Substitutions in a minibinder against dynein axonemal light chain 1

The starting design is a 68-residue minibinder that sits against its target, dynein axonemal light chain 1, through its first, third and fourth helices. All structures and binding outcomes here come from computation, and none has been measured.

Target sequence: MALKATTCKEAIARWEKEKGENSADAKIIELQFQWPPIEKMDGALSTLVACEKLSLSSNMIDKIAGIAGMRNLKILSVGRNYIKSLAGVETVAETLEELWISYNPIDKLKGVGSLKNLKVLYMTNNMIKEWVEFNRLQECPNLRDLVFIGNPICDSQPDVETWRNQATSRLPQITKLDGIPIIRD

Starting design: DERLFRFIRRILKSLLTLDLSETIKDMAREILKKGEKDHKEAIKLFKKFIKEMKDDSDKDIIIRFDDI

A model of the two together, with the target as the first chain:
Amino acid sequence: MALKATTCKEAIARWEKEKGENSADAKIIELQFQWPPIEKMDGALSTLVACEKLSLSSNMIDKIAGIAGMRNLKILSVGRNYIKSLAGVETVAETLEELWISYNPIDKLKGVGSLKNLKVLYMTNNMIKEWVEFNRLQECPNLRDLVFIGNPICDSQPDVETWRNQATSRLPQITKLDGIPIIRD
Amino acid sequence: DERLFRFIRRILKSLLTLDLSETIKDMAREILKKGEKDHKEAIKLFKKFIKEMKDDSDKDIIIRFDDI
């Protein structure tokens, strides 16, 4: 392989050089769209102790890992990667409020209930095909804003209205679905 | 080259679904078209495309790659 993946340490160093900032003090760290793409999340990310939003979107990551030391993390953006499950996200469950994980091959939501503070889930174009998996989102009592279009469970419905009626009835706590506010009351 | 082109194709196709200028979308479409014939040329063009996006004062494009 002619190109070696960018490591998290290298991406952080590039970020610091480009921003002129110390990454350990930064509240927002944007490591999306690295070239060569990042392939592995690792413990270098745990040096980002002040970080409240971390973006690693548009890389080639296949597993969430290395973020247990990010004790202030509120927003994790990992869209457009090759992540197959939510394993690893629980290590930041105490603080995480938003998970942006669209365009990943996730087919099961095992573990999503650990995210008790989750308010926003962007999960467009994943591989969730069964209502039993969708219903696991009931375990997230603070979930308000859900984007879920592009999953097989949504695409298998006869039309958008049916999808919306089914999804909103199953998740009474959400107030927005697929970018459109939900009117219930 | 094949693995990296598949990544490039995936990224550019998702970019085309965003509310971006037609100039940027045309650049993405050209890379996709050329890349189907020549993966190494697509990689070269994509690296130039990334650099132009990062150097552009329109930081909203980078945020949109982080969006849904």
């Amino acid at each position: 392989m002619a190109l070696k993946a960018t490591t998290c340490k290298e991406a952080i160093a590039r970020w610091e050089k480009e921003k002129g900032e110390n990454s350990a003090d930064a509240k927002i760290i944007e490591l999306q769209f690295q070239w060569p793409p990042i392939e592995k999340m690792d413990g270098a990310l745990s040096t980002l102790v002040a970080c409240e939003k971390l973006s690693l979107s548009s890389n080639m990551i296949d597993k969430i890992a290395g973020i247990a030391g990010m004790r202030n993390l509120k927003i994790l953006s990992v869209g457009r990667n090759y992540i197959k499950s939510l394993a690893g996200v629980e290590t930041v469950a105490e603080t995480l409020e938003e998970l942006w994980i669209s365009y990943n091959p996730i087919d099961k939501l095992k573990g999503v209930g650990s995210l008790k503070n989750l308010k926003v889930l962007y999960m467009t174009n994943n591989m969730i095909k069964e209502w039993v998996e969708f219903n696991r989102l009931q375990e997230c009592p603070n979930l308000r804003d859900l984007v879920f279009i592009g999953n097989p469970i949504c695409d298998s419905q006869p039309d958008v209205e049916t999808w919306r009626n089914q999804a909103t009835s199953r998740l009474p706590q959400i107030t927005k679905l697929d970018g459109i506010p939900i009117i219930r009351d | 080259d094949e693995r990296l082109f598949r990544f490039i194709r995936r990224i550019l196709k998702s970019l085309l679904t965003l509310d971006l200028s037609e100039t940027i979308k045309d650049m993405a479409r050209e890379i996709l078209k050329k890349g189907e014939k020549d993966h190494k040329e697509a990689i070269k063009l994509f690296k130039k495309f990334i650099k132009e996006m990062k150097d552009d004062s329109d930081k909203d494009i980078i945020i949109r790659f982080d969006d849904i």

On helix 1, binder Phe7 lies against target Trp35, Pro37 and Ser58 through Met60, with binder Arg10 and Ile11 making contacts nearby. Helix 3 covers target Phe33 and Trp35. On helix 4, binder Asp66 meets target Lys53 and several serines. Each variant is made from the best design so far, called the working design.

Variant 1. The p.Arg10Pro, p.Asp67Asn form of the binder is predicted to grip the target less tightly. Binder Arg10 hydrogen-bonds to the backbone of target Asn81 and Tyr103 and rests on Tyr82, while binder Asp67 only grazes target Arg80. The variant cannot be placed reliably. Proline could remove those bonds and distort helix 1, but the two substitutions are not tested separately.

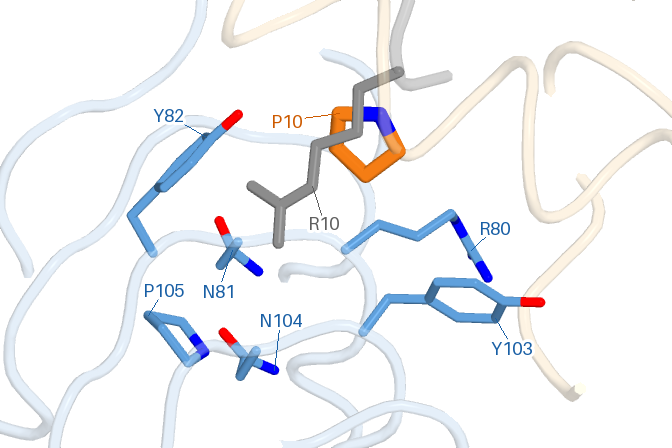
Close-up of p.Arg10Pro near target Asn81, Tyr82 and Tyr103, with the old side chain gray, the new one orange and target residues blue. Dashes in these pictures mark polar contacts in a single prediction; the text goes by what most predictions agree on, which may be fewer bonds.

Variant 2. If p.Phe7Lys and p.Arg10His were made, binding would probably be badly compromised. No dependable bound structure emerges. Lysine puts a charge where phenylalanine covers a largely nonpolar patch, and histidine may be too short to reach the backbone that arginine binds. Either could contribute.

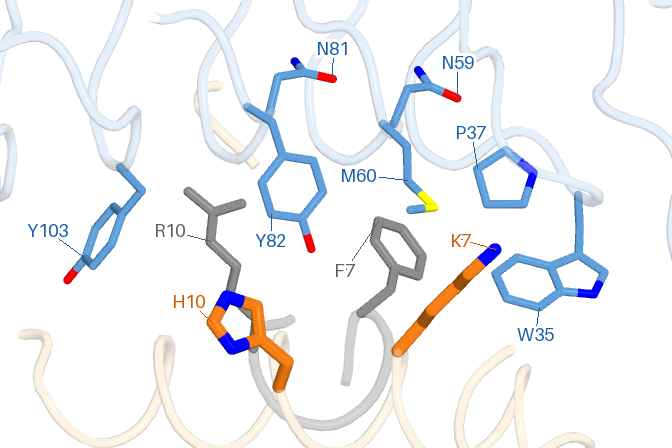
Close-up of p.Phe7Lys and p.Arg10His near target Trp35, Met60, Asn81 and Tyr82.

Variant 3. Relative to the working design, p.Phe7Leu makes the predicted interaction weaker. The binder's position again becomes uncertain. Since leucine is also hydrophobic, this lone substitution suggests that the patch around target Trp35, Pro37 and Met60 needs the size or flat face of a ring.

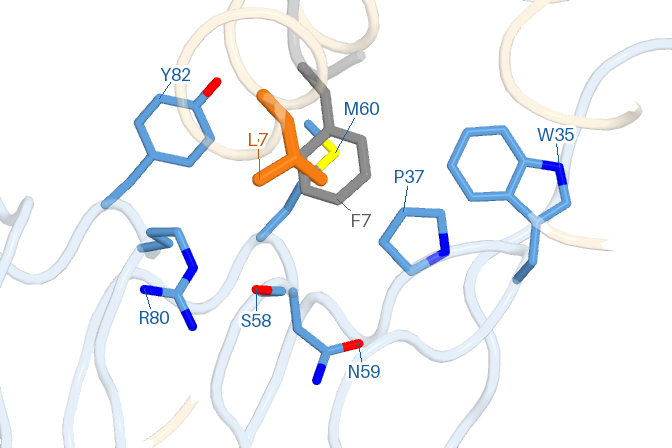
Close-up of p.Phe7Leu near target Trp35, Pro37 and Met60.

Variant 4. The computed outcome of p.Phe7Glu with p.Ile43Phe is a large loss of binding. Both original residues touch target Trp35, and their replacements have no reliable contacts to inspect. Burying a carboxylate is likely costly, though crowding by the new ring on helix 3 cannot be excluded.

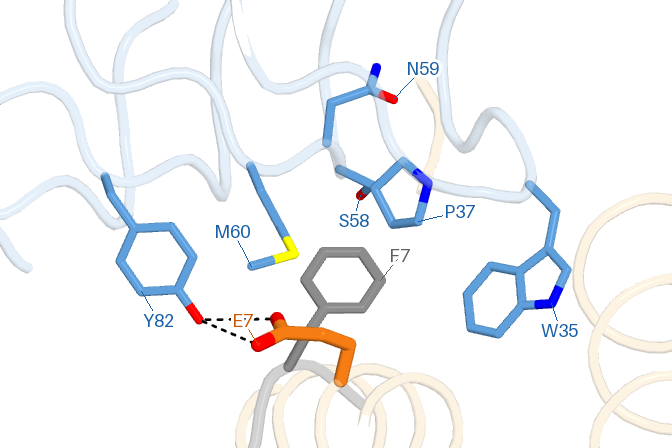
Close-up of p.Phe7Glu near target Trp35, Pro37 and Asn59.

Variant 5. After p.Ile11Pro and p.Leu18Phe, the binder is expected to hold the target far more loosely. Binder Ile11 rests against target Phe33, Ser58 and Arg80, whereas binder Leu18 is in a loop with no lasting target contact. The resulting complex is uncertain. A proline disrupting helix 1 is a plausible but unisolated cause.

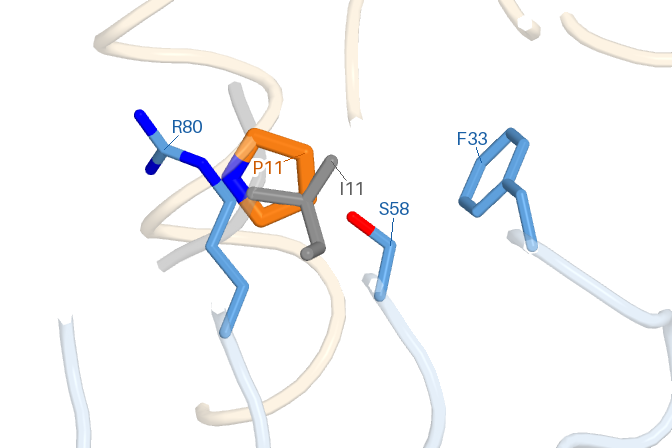
Close-up of p.Ile11Pro near target Phe33, Ser58 and Arg80.

Variant 6. For p.Phe7Arg, the predicted effect on binding is strongly unfavorable. Phenylalanine's contacts give way to no convincing arrangement at all. Arginine is large and has a flat tip, so its charge is the likely mismatch. The starting design is still the working design.

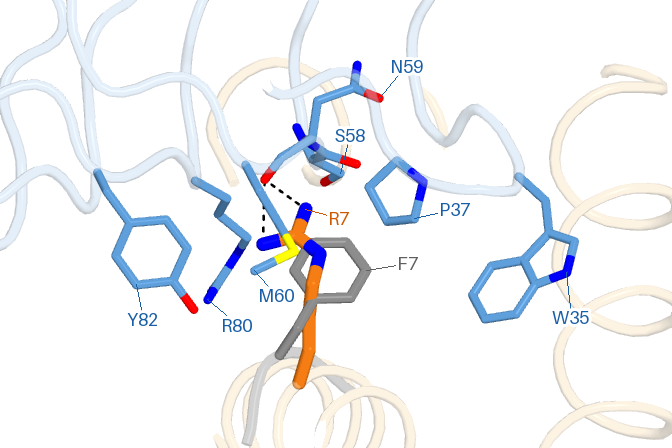
Close-up of p.Phe7Arg near target Trp35, Pro37 and Met60.

Variant 7. The p.Lys47Glu, p.Ile63Leu form is predicted to grip the target more tightly. On helix 3, Lys47 simply lies against target Trp35, while Glu47 adds a hydrogen bond, presumably accepted from the indole NH. On helix 4, Ile63 has no consistent contact and Leu63 brushes target Glu30 and Gln32, while binder Ile62 leaves target Gln32. The new bond may explain the gain, but the credit cannot be divided. Both substitutions carry forward.

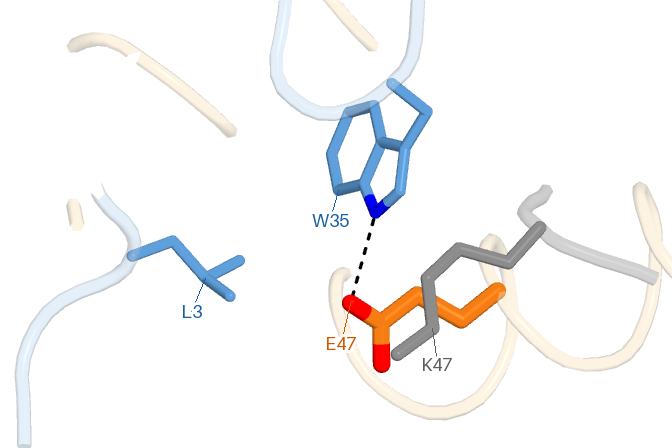
Close-up of p.Lys47Glu near target Leu3 and Trp35.

Variant 8. With p.Asp66Leu, binding would probably be greatly improved. Binder Asp66 forms a salt bridge with target Lys53 and hydrogen bonds with Ser55, Ser57 and Ser77, but also lies near the like charge of Glu30. Leu66 instead packs against target Phe33, and its backbone bonds to Ser57 and Ser58.

The effects spread. Binder Met53 reaches target Phe33, and binder Leu63 and Phe65 gain backbone bonds to target Gln32 and Arg80, respectively. Binder Ser14, Ile50 and Ile68 each lose a contact. This suggests that the binder's C-terminal end resettles, burying leucine against an aromatic ring. The substitution joins the working design.

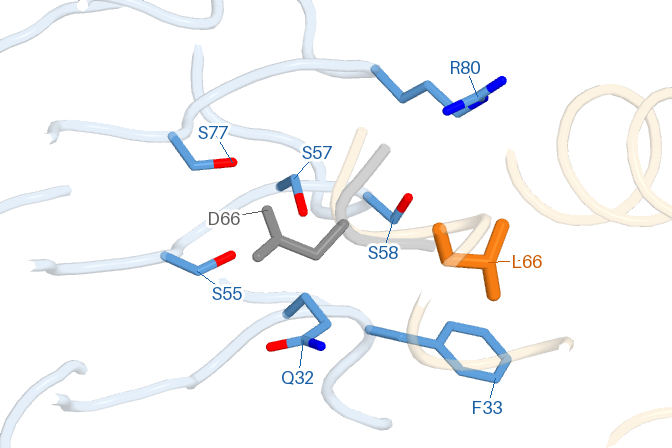
Close-up of p.Asp66Leu near target Phe33, Ser57 and Ser58.

Variant 9. Relative to the working design, p.Phe65Trp with p.Ile68Ser makes the modelled interaction much weaker. Binder Trp65 keeps phenylalanine's contacts with target Arg80. At the terminus, Ile68's packing on target Trp100 is exchanged for a bond from the Ser68 backbone to target Arg80. Binder Leu63 and Asp67 lose backbone bonds to target Gln32 and Ser57, respectively, so this whole end may sit less well.

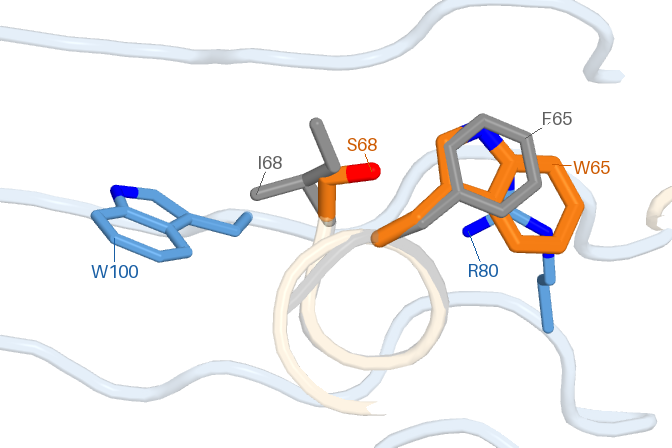
Close-up of p.Ile68Ser and p.Phe65Trp near target Arg80 and Trp100.

Variant 10. The predicted outcome of p.Glu47Gln is no real change in binding. Glutamine packs against target Trp35 and hydrogen-bonds to it just as glutamate does, suggesting that an acceptor is enough without the charge. The working design keeps Glu47.

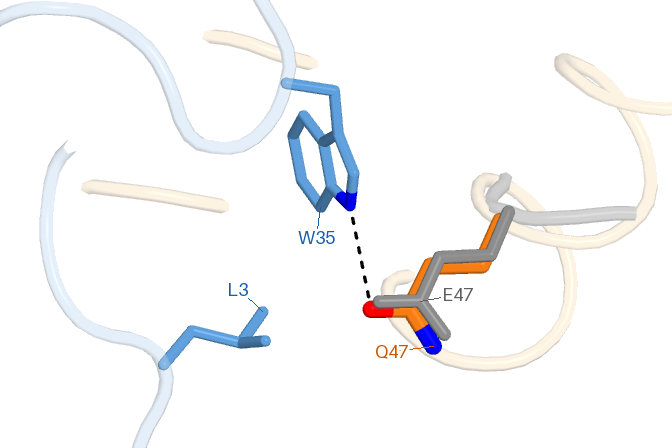
Close-up of p.Glu47Gln near target Leu3 and Trp35.

Variant 11. After p.Ile11Val and p.Ser14Asn, the binder is expected to hold on more loosely. Valine touches target Phe33 as isoleucine does, and asparagine, like serine, only skims target Arg80. These unchanged contacts do not explain the loss, and neither substitution is kept.

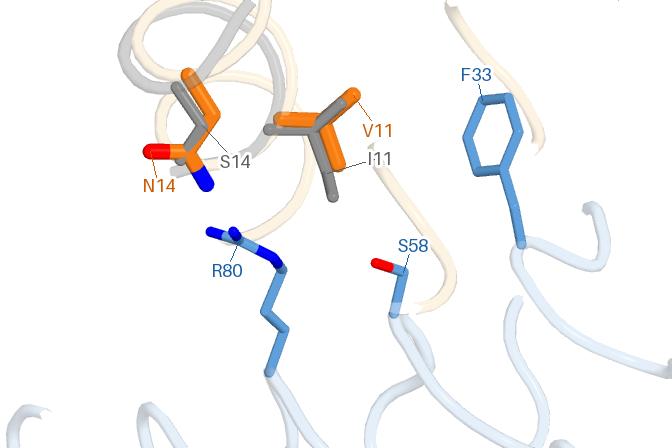
Close-up of p.Ile11Val and p.Ser14Asn near target Phe33, Ser58 and Arg80.

Variant 12. For p.Arg6Lys, the computed effect on binding is neutral. Either side chain makes only glancing contact with target Tyr82, as fits a position at the interface's edge. Binder Ile68 picks up a backbone bond to target Arg80 without evident benefit, and Arg6 stays.

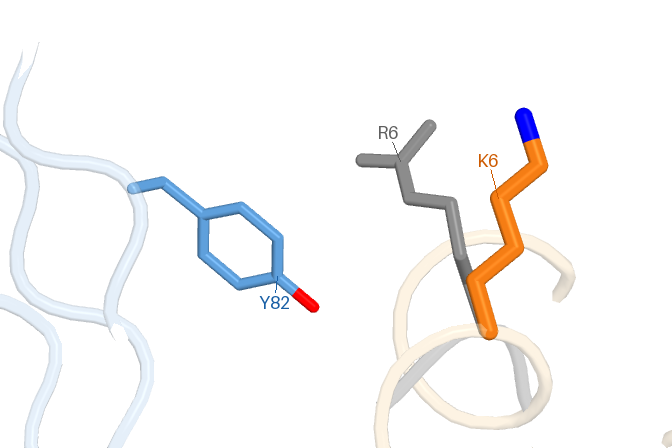
Close-up of p.Arg6Lys near target Tyr82.

Variant 13. The p.Phe7Trp, p.Ile68Gln form is predicted to grip the target more tightly. Tryptophan keeps all of phenylalanine's contacts, extends to target Tyr82 and hydrogen-bonds to the backbone of target Asn59. Gln68 gives up isoleucine's contact with target Trp100 and lightly touches Gly79 and Arg80. Binder Ser14 now bonds to target Arg80 and binder Leu63 reaches target Phe33, while binder Phe65 and Asp67 each lose a backbone bond. The larger ring with its NH donor is the likelier contributor, though it is not tested alone. Both substitutions carry forward.

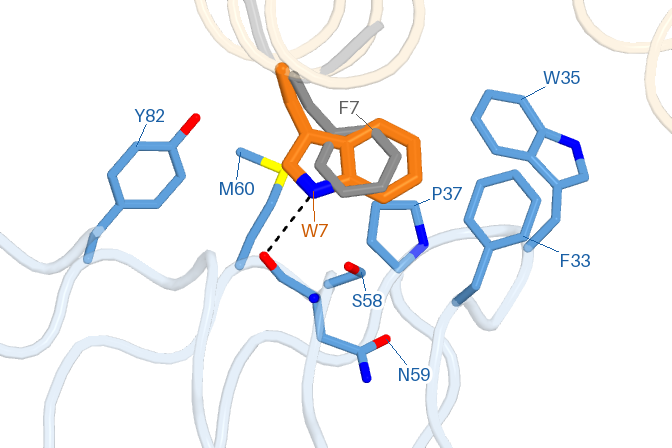
Close-up of p.Phe7Trp near target Trp35, Asn59 and Tyr82.

Variant 14. If p.Trp7Leu and p.Ser14Asp were made, predicted binding would be severely compromised. Of tryptophan's many partners, leucine retains only target Pro37 and Met60. Binder Leu4 and Ile43 lose target Trp35, and binder Arg10 loses its bond to target Asn81. Asp14 turns serine's hydrogen bond with target Arg80 into a salt bridge, and binder Ile50 regains target Phe33, but these do not compensate. As in variant 3, leucine seems to underfill the site.

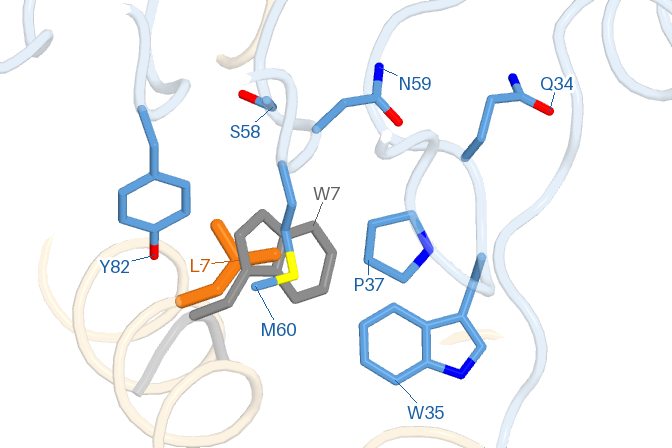
Close-up of p.Trp7Leu near target Trp35, Pro37 and Met60.

Variant 15. Relative to the working design, p.Ser14Asn with p.Phe46Trp makes the predicted interaction weaker. Asparagine loses serine's hydrogen bond to target Arg80, while binder Trp46 touches target Phe33 and Trp35 just as phenylalanine does. The lost bond may matter, but so may the added bulk on helix 3.

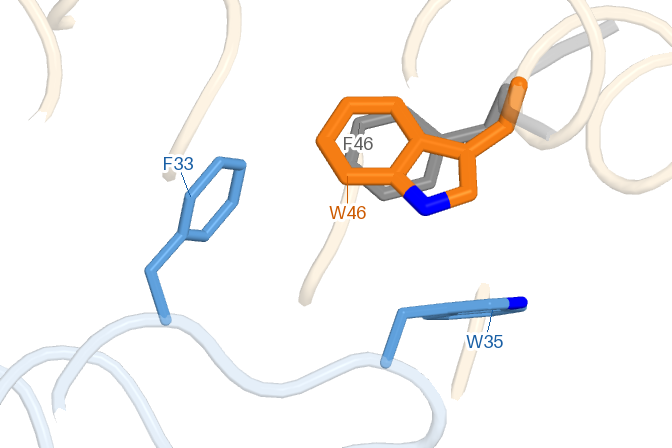
Close-up of p.Phe46Trp near target Phe33 and Trp35.

The best design overall is variant 13, which carries p.Phe7Trp, p.Lys47Glu, p.Ile63Leu, p.Asp66Leu and p.Ile68Gln. It has a confidently modelled interface and is predicted to bind far better than the start.

Final design: DERLFRWIRRILKSLLTLDLSETIKDMAREILKKGEKDHKEAIKLFEKFIKEMKDDSDKDIILRFLDQ

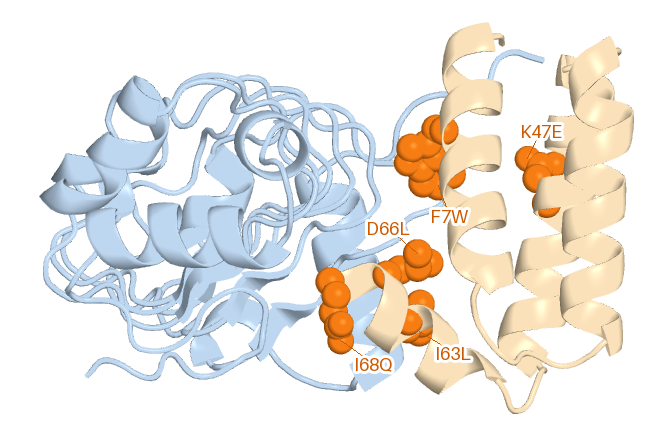
The whole final complex, with the target pale blue, the binder pale orange and side chains that differ from the start as orange spheres.

For this target, the predictions favor a large aromatic at binder position 7, with tryptophan in the best design, and hydrophobic cover for target Phe33 and Trp35. Leu66 is the best-supported single substitution, and binder Ile11, Ile43, Phe46, Ile50, Met53 and Leu63 add to that cover. Around it, the favored polar residues are Glu or Gln at 47 for target Trp35, Arg10 for the backbone of target Arg80 and Asn81, and Ser14 for target Arg80. In the final model, binder Arg64 pairs with target Glu30, and binder Asp67 occupies the site at target Lys53 and the serines that Asp66 once held.

The predictions argue against leucine or a charged residue at position 7. With less certainty, because these changes come in pairs, they also disfavor proline in helix 1, valine at 11, asparagine or aspartate at 14, and bulkier rings at 43, 46 or 65.